Antibody variants against a Burkholderiales 4-oxalocrotonate tautomerase

The surface this antibody Fv covers on 4-oxalocrotonate tautomerase from Burkholderiales is mostly helix and loop, with small nonpolar side chains lying among polar and charged ones.

Target: MPVIHILHRHTGDGVSSLLQQVCEAVCAVSDIPRDKVWAFWHPIDPALAWRADWNREPGGGPIVRIFCRRSHSAARVQGIAAAVRSTLAAALGCGFSTVFVQVIRVEDEEVFSVG

Starting design: VH: EVQLVQSGAEVKKPGASVKVSCKASGYTFIFHFIHWVRQAPGQGLEWIGGIYAVTNFIIYRRKFQGRVTMTADTSTSTVYMELSSLRSEDTAVYYCARKERYRLDYWGQGTLVTVSS VL: DVQVTQSPSSLSASVGDRVTITCRSSQSLISDDGVNTLSWYLHKPGKAPQLLIYEGSNRASGVPDRFSGSGSGTDFTLTISSLQPEDFATYYCMQSHEYPFTFGQGTKVEIK

Co-folded model of the target and the binder:
């Protein structure tokens, strides 16, 4: 953990490489082991999403949900969020502040790791 | 094999600037911070700052803020550290090092910067 | 800023001796993922520093078994179980718990 879910209208080309870059940036900034970070891309049909300015690319950034352990410090969580925002902003050509991030904390005893 | 190769020794006058390069090879350059550490004659190791090249995420030690600039060129896998307004106390060997979690696991060979009038 | 202080500043020892160097932090170095954020380095004149120990007790690749690290939180020890001629060097601890990263002042080990 963290587990990172990225909702954006972009599909296809380069997503796998971008997901790797997101995970590596999180690891580099927050010192989390590489095998503890997950990232998933959820393509969004623009016809099925609404917010003012959503249809004004590149001004409309991705919506990101990050699940983190409760025990992660606020500084670590802020570092994770900043790393995700910076990486996506650079890759998608959108502003840092247009990358919306929510952090959802999970009790450590309710996380069952895969290995 | 991971290698960090630095530019050669420099002799500078007070008030000048110096730019030291650090070329990385043997690993995926864009996945790691590069940090800079110096050692003045007769002194211990001193951390200067670090850069994560992909996002240009940069941290400087406060005492160097305003005089140090770190940059990177991902096409050549090279980071640069520029120190301006040099003083005699900036005479030191400057090292780059790769960060892997809570450690600096590979180091460049060092670059001697001498500041003398 | 987190301060780390080494002891002693220097020592002289014979080949085969057991050498211990301590590093004390001004605050706990245990990260929120439960590991010690302290590393040990060897530095010889004219050479790059070399990582010896990370996370308080883990030996880096290629580092001989005579080097070991112990301790947790605020108090850490580097031990050389049987000093060899090539171990003449200055040793540094470094904390990476938070920025700025800080080194101990160093311990110079001289072979008698």
């Amino acid at each position: 953990m963290p587990v990172i879910h990225i909702l954006h209208r972009h599909t296809g080309d380069g997503v796998s490489s971008l997901l790797q870059q997101v995970c590596e940036a999180v690891c580099a900034v927050s010192d989390i082991p590489r095998d503890k970070v997950w990232a998933f891309w959820h393509p969004i049909d623009p016809a099925l999403a609404w917010r003012a300015d959503w249809n004004r690319e590149p001004g409309g950034g991705p919506i990101v949900r990050i699940f983190c352990r409760r025990s992660h410090s606020a500084a670590r969580v802020q570092g994770i969020a900043a790393a995700v925002r910076s990486t996506l902003a650079a890759a998608l050509g959108c502003g840092f502040s247009t990358v919306f991030v929510q952090v959802i904390r999970v009790e450590d005893e309710e996380v069952f790791s895969v290995g | 094999e991971v290698q960090l190769v630095q530019s050669g020794a420099e002799v500078k006058k007070p008030g000048a600037s110096v730019k030291v390069s650090c070329k990385a090879s043997g690993y995926t350059f864009i996945f790691h911070f590069i940090h800079w550490v110096r050692q003045a004659p007769g002194q211990g190791l001193e951390w200067i700052g670090g850069i994560y090249a992909v996002t240009n995420f940069i941290i400087y030690r406060r005492k160097f803020q305003g005089r140090v600039t770190m940059t990177a060129d991902t096409s050549t896998s090279t980071v640069y550290m520029e120190l301006s307004s040099l003083r005699s106390e900036d005479t030191a060997v400057y090292y780059c090092a790769r960060k892997e979690r809570y450690r600096l696991d590979y180091w460049g060979q060092g670059t001697l910067v001498t500041v003398s009038s | 800023d987190v301060q780390v202080t080494q002891s002693p500043s220097s020592l002289s020892a014979s080949v085969g001796d057991r050498v211990t160097i301590t590093c004390r932090s001004s605050q706990s170095l245990i990260s929120d993922d439960g590991v010690n954020t302290l590393s040990w380095y060897l530095h010889k004149p004219g050479k790059a520093p070399q990582l010896l120990i990370y996370e308080g007790s883990n030996r880096a690749s290629g580092v001989p078994d005579r080097f070991s690290g112990s301790g947790s939180g605020t108090d850490f020890t580097l031990t050389i179980s049987s000093l060899q001629p090539e171990d003449f060097a200055t040793y540094y601890c470094m904390q990476s718990h938070e920025y700025p990263f800080t080194f101990g002042q160093g311990t110079k080990v001289e072979i008698k």

All structures and binding outcomes here are predicted, and none has been measured. Heavy- and light-chain residues carry the prefixes H: and L:, target residues carry none, and numbering is sequential along each chain. Each variant is made from, and compared with, the incumbent, the best design so far.

1. What does H:F31H do to a CDR-H1 position that rests against Gln20 and Glu24? It is predicted to be strongly deleterious. No reliable binding pose emerges, but the smaller, more polar histidine probably covers these side chains less well than phenylalanine.

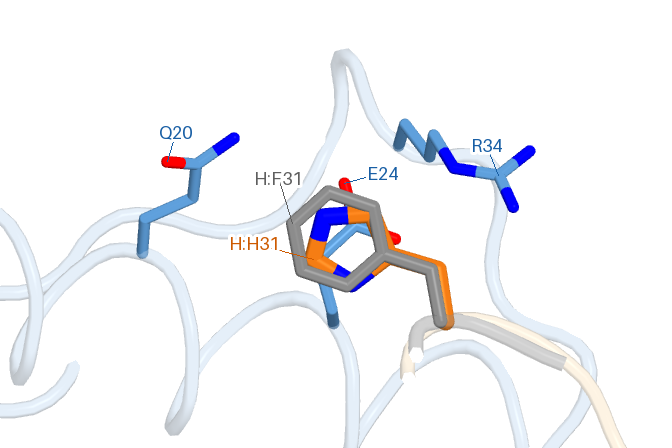
H:F31H overlaid on the incumbent's pose near Gln20, Glu24 and Arg34, with the old side chain gray, the new one orange and target residues blue. Here and below, any dashes link polar atoms that lie close in one sampled model; some don't hold up in repeat predictions, and the text doesn't count them.

2. How does L:S31D fare, where the CDR-L1 serine only grazes Arg76? It comes out far ahead in the prediction and becomes the incumbent. The aspartate forms a salt bridge to Arg76, joining those from L:Asp32 and L:Asp33, and L:Asp33 gains a hydrogen bond to His72. The added charge pairing likely outweighs some contact lost by L:Asp32.

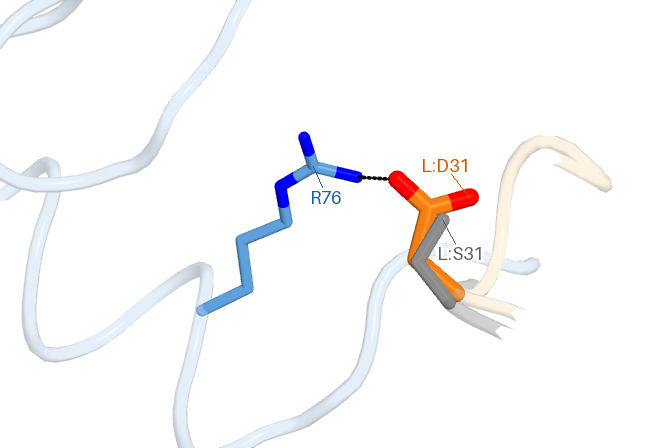
L:S31D beside Arg76.

3. What follows from L:D32H, given that this aspartate touches His72, hydrogen-bonds to the Ser73 backbone and pairs with Arg76? The result is a large predicted loss. The complex cannot be modelled with confidence; losing the negative charge is a plausible cause.

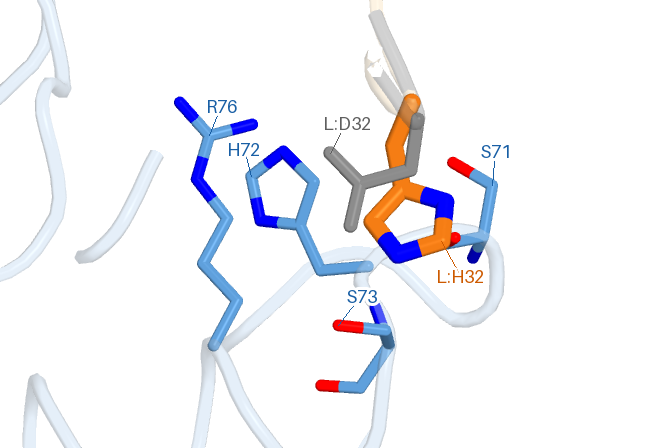
L:D32H overlaid on the incumbent's pose near His72, Ser73 and Arg76.

4. Does H:V54L matter, when the CDR-H2 valine has no consistent target contact? The mutation is computed to be favorable and is carried forward. Leucine reaches Gln21, presumably through its extra length. Nearby, H:Tyr52 gains a hydrogen bond to the Glu24 backbone, while H:Phe57 loses contact with Val29.

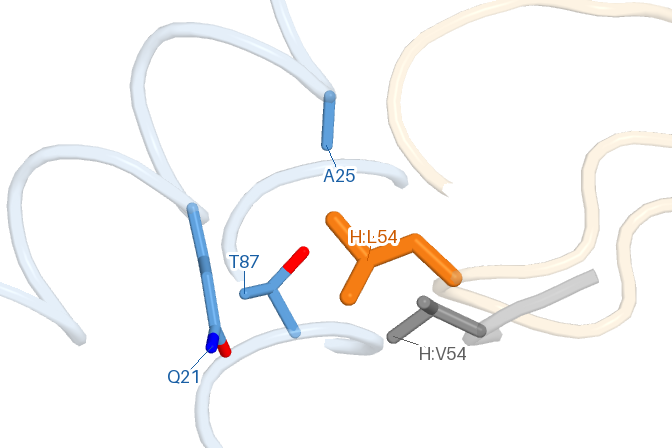
H:V54L with Gln21, Ala25 and Thr87.

5. What about H:F33V/H:R101M/H:Y102N? In the incumbent, H:Phe33 lies against Ala28, H:Arg101 bonds to the Asp31 backbone and touches Pro33, and H:Tyr102 rests on Asp31. The variant is predicted to bind far more weakly. It has no dependable pose. Removing two aromatic rings and a hydrogen bond may undermine the middle of the interface, though no single mutation can be blamed.

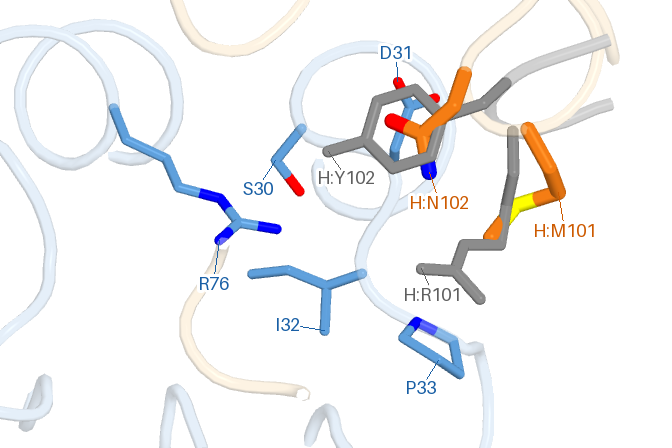
H:R101M/H:Y102N near Asp31, Pro33 and Arg76.

6. Where does L:D33S land, replacing an aspartate that hydrogen-bonds to His72 and forms a salt bridge with Arg76? It comes out behind in the prediction. Serine hydrogen-bonds to Arg76, as H:Tyr102 now does, but these neutral partners apparently cannot make up for the charge pair and the His72 bond.

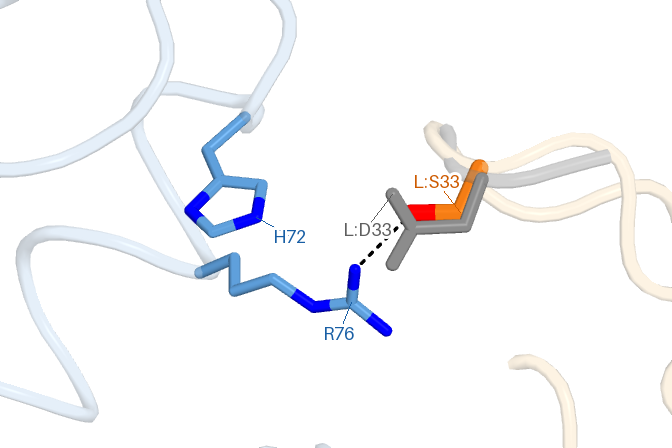
L:D33S with His72 and Arg76.

7. What is the effect of H:R101S in CDR-H3, where arginine bonds to the Asp31 backbone and leans on Pro33? It is computed to be unfavorable. Serine only brushes Asp31 and is probably too short to supply either interaction.

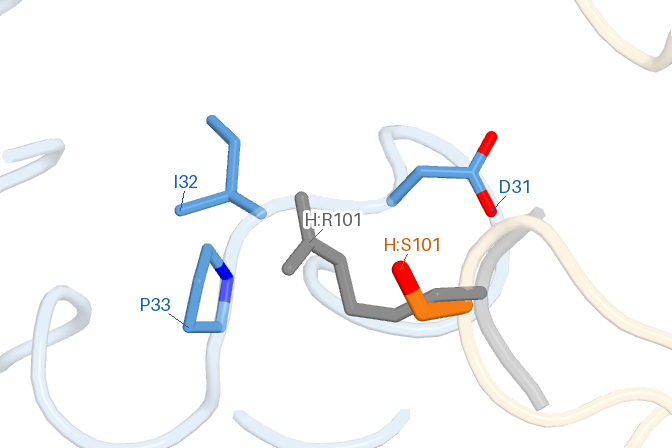
H:R101S beside Asp31, Ile32 and Pro33.

8. How does the design respond to L:D32G, at the aspartate that engages His72, Ser73 and Arg76? The mutation is predicted to be highly deleterious. No trustworthy pose is found. Glycine removes the carboxylate and may also loosen the loop that presents the neighboring acids.

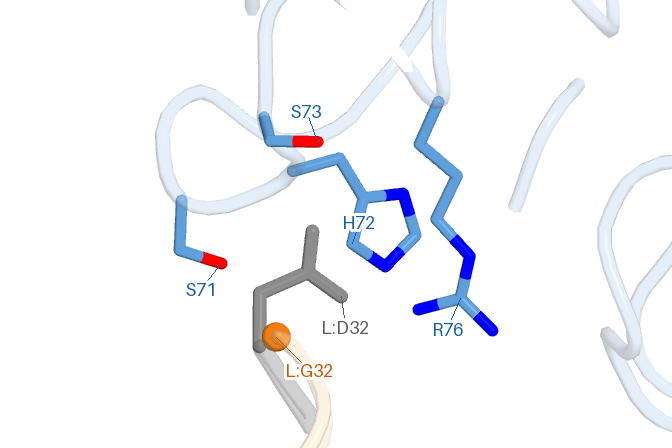
L:D32G overlaid on the incumbent's pose near His72, Ser73 and Arg76.

9. What comes of H:F31K/H:Y52V/L:D33S? H:Phe31 covers Gln20, Gln21 and Glu24; H:Tyr52 bonds to the backbone of Glu24 and Ala25 and lies over Ala25 and Ala28; L:Asp33 holds His72 and Arg76. Together the mutations give a large predicted loss, with no clear pose. L:D33S alone costs less, so one or both heavy-chain mutations likely add to the damage.

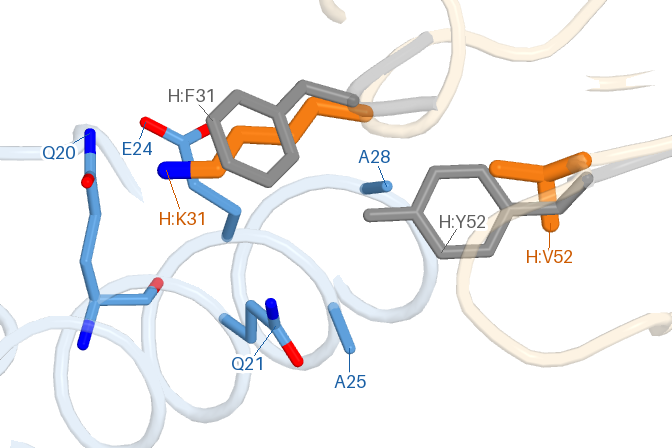
H:F31K/H:Y52V overlaid on the incumbent's pose near Gln20, Gln21, Glu24, Ala25 and Ala28.

10. How does H:R101Q/H:Y102R/L:D31E compare, changing two CDR-H3 residues at Asp31 and a light-chain partner of Arg76? It comes out far behind in the prediction. L:Glu31 keeps the salt bridge, but H:Gln101 only skims the target loop. H:Arg102 bonds to the Asp31 backbone while bringing positive charge close to Arg76. Repulsion and the lost H:Arg101 contacts may both contribute.

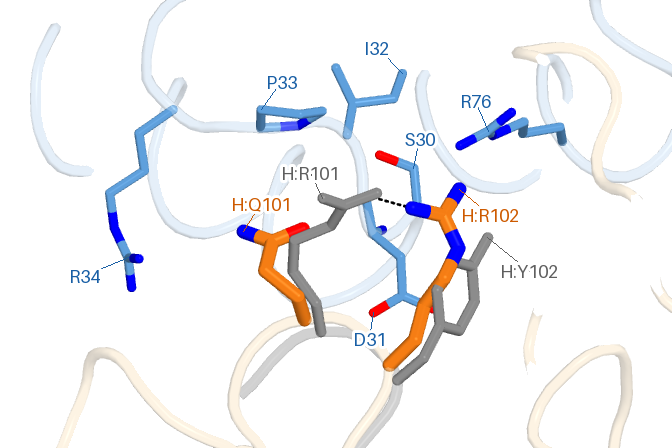
H:R101Q/H:Y102R near Asp31, Pro33, Arg34 and Arg76.

11. What happens with L:D32Q, which puts an amide in place of the acid contacting His72, Ser73 and Arg76? Binding is predicted to be much weaker. Glutamine hydrogen-bonds to Ser73 and touches Arg76 without a salt bridge, while L:Asp31 loses its own bridge and L:Asp33 its His72 bond. Taken with the histidine and glycine variants, this suggests that a short acid here organizes the whole cluster.

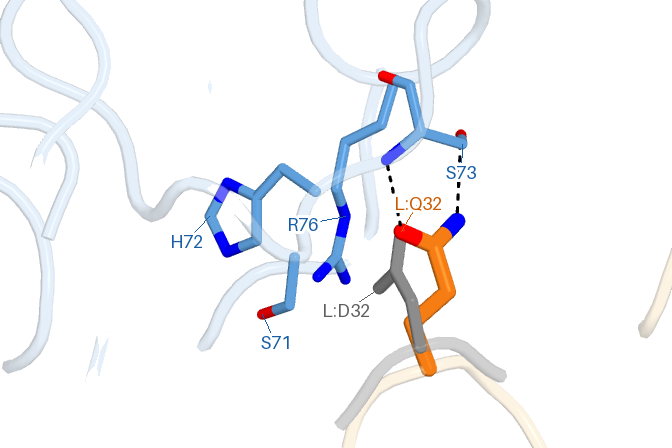
L:D32Q with Ser71, His72, Ser73 and Arg76.

12. And H:K99G, at the lysine paired with the target's Asp31? It is computed to be very unfavorable, and the binding pose becomes uncertain. The lost salt bridge is the likely reason, although glycine could also make CDR-H3 too flexible.

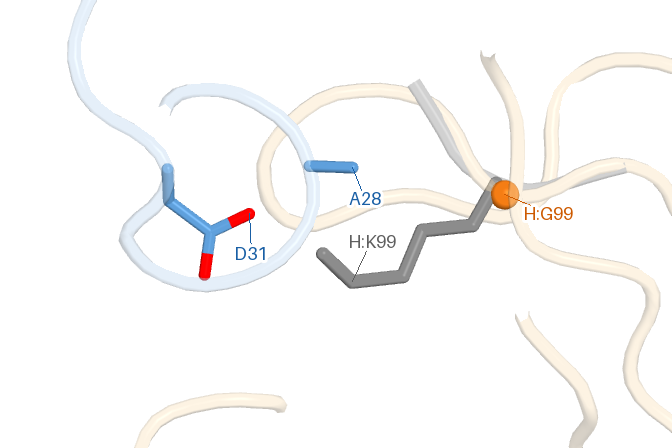
H:K99G overlaid on the incumbent's pose near Ala28 and Asp31.

13. What does H:T55I/H:F57L/L:H97L bring? H:Thr55 sits against Ser86 and Thr87, while the other two residues make no stable target contact. The set is predicted to be beneficial and becomes the incumbent. H:Ile55 keeps the same partners, H:Leu57 just reaches Val29, and L:Leu97 still has no regular partner. More nonpolar packing by isoleucine may help, but the contacts change too little to explain the gain or assign it to one mutation.

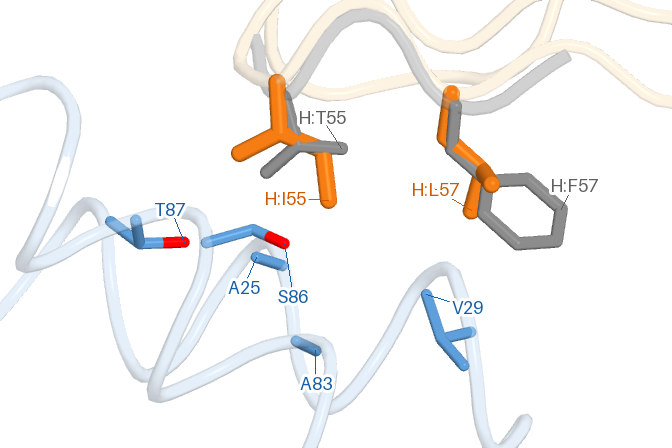
H:T55I/H:F57L near Val29, Ser86 and Thr87.

14. How does H:F31Y/H:I55R/H:K99R perform? The phenylalanine meets Gln20, Gln21 and Glu24, the isoleucine meets Ser86 and Thr87, and the lysine pairs with Asp31. A large predicted loss follows, without a credible pose. Arginine may fit poorly in place of H:Ile55, but either of the more conservative mutations could also be responsible.

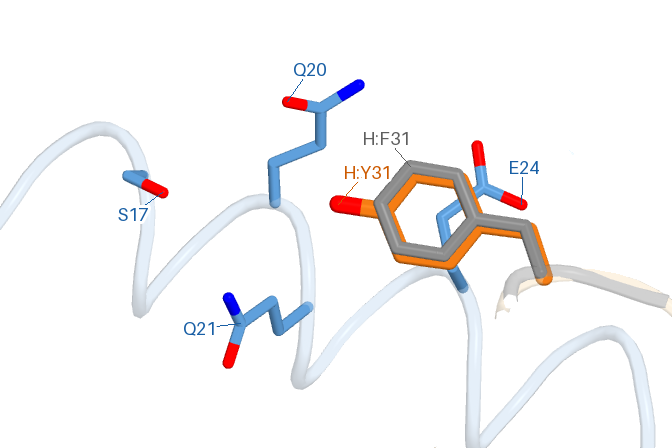
H:F31Y overlaid on the incumbent's pose near Gln20, Gln21 and Glu24.

15. What results from H:T28N/H:H32Y/H:Y52L? H:Thr28 has no lasting contact, H:His32 lightly touches Arg34, and H:Tyr52 engages Glu24, Ala25 and Ala28. The combination is predicted to be roughly neutral, so the incumbent stays. H:Tyr32 lies against Arg34 and hydrogen-bonds to it. H:Leu52 keeps only Ala28, while H:Leu54 spreads onto Glu24 and Ala25. These new contacts may offset the lost backbone hydrogen bonds.

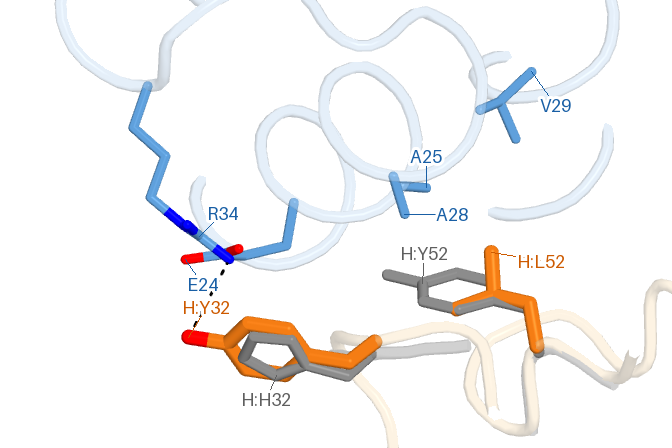
H:H32Y/H:Y52L with Glu24, Ala25, Ala28 and Arg34.

16. Where does H:I55H/H:R101I/L:D33Q stand? The isoleucine contacts Ser86 and Thr87, the arginine Asp31 and Pro33, and the aspartate His72 and Arg76. The variant is predicted to bind more weakly. H:His55 hydrogen-bonds to Thr87, H:Ile101 touches Asp31 and Pro33, and L:Gln33 bonds to the Asp31 backbone. These gains seem insufficient to replace a salt bridge to Arg76 and the backbone bonds made by H:Arg101 and H:Tyr52.

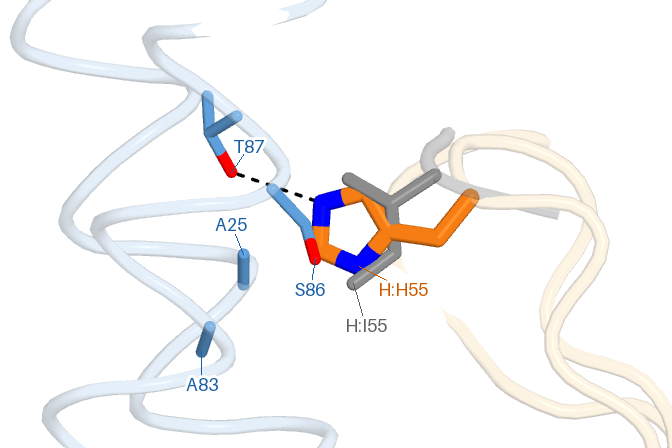
H:I55H near Ala83, Ser86 and Thr87.

The best design is variant 13, which carries H:V54L/H:T55I/H:F57L/L:S31D/L:H97L. It comes out far ahead of the starting design in the prediction, and its interface is modelled with confidence.

Final design: VH: EVQLVQSGAEVKKPGASVKVSCKASGYTFIFHFIHWVRQAPGQGLEWIGGIYALINLIIYRRKFQGRVTMTADTSTSTVYMELSSLRSEDTAVYYCARKERYRLDYWGQGTLVTVSS VL: DVQVTQSPSSLSASVGDRVTITCRSSQSLIDDDGVNTLSWYLHKPGKAPQLLIYEGSNRASGVPDRFSGSGSGTDFTLTISSLQPEDFATYYCMQSLEYPFTFGQGTKVEIK

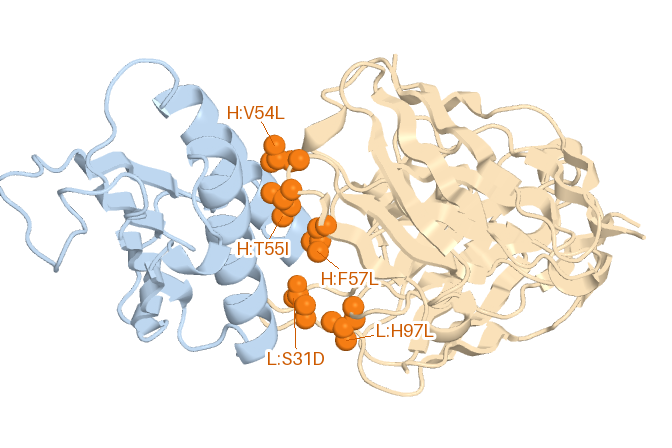
The final complex, with the target pale blue, the binder pale orange and side chains that differ from the start as orange spheres.

What does this target want from a binder? The predictions favor aspartates at L:31, L:32 and L:33 surrounding Arg76, with L:Asp32 tolerating none of the replacements tried. In CDR-H3 they favor H:Lys99 opposite the target's Asp31, and the long H:Arg101 reaching that residue's backbone and Pro33. H:Glu100 pairs with Arg34, though its contribution is untested.

On the helices, the predictions favor phenylalanine at H:31 and leucine at H:54. Support for H:Ile55 and for the rings of H:Phe33 and H:Tyr102 comes only from combined mutations, and H:Tyr52 can give way to leucine in at least one combination. The changes to avoid, by these predictions, are neutralizing the light-chain acids, shortening H:Lys99 or H:Arg101, making H:31 more polar and, more tentatively, placing positive charge beside Arg76.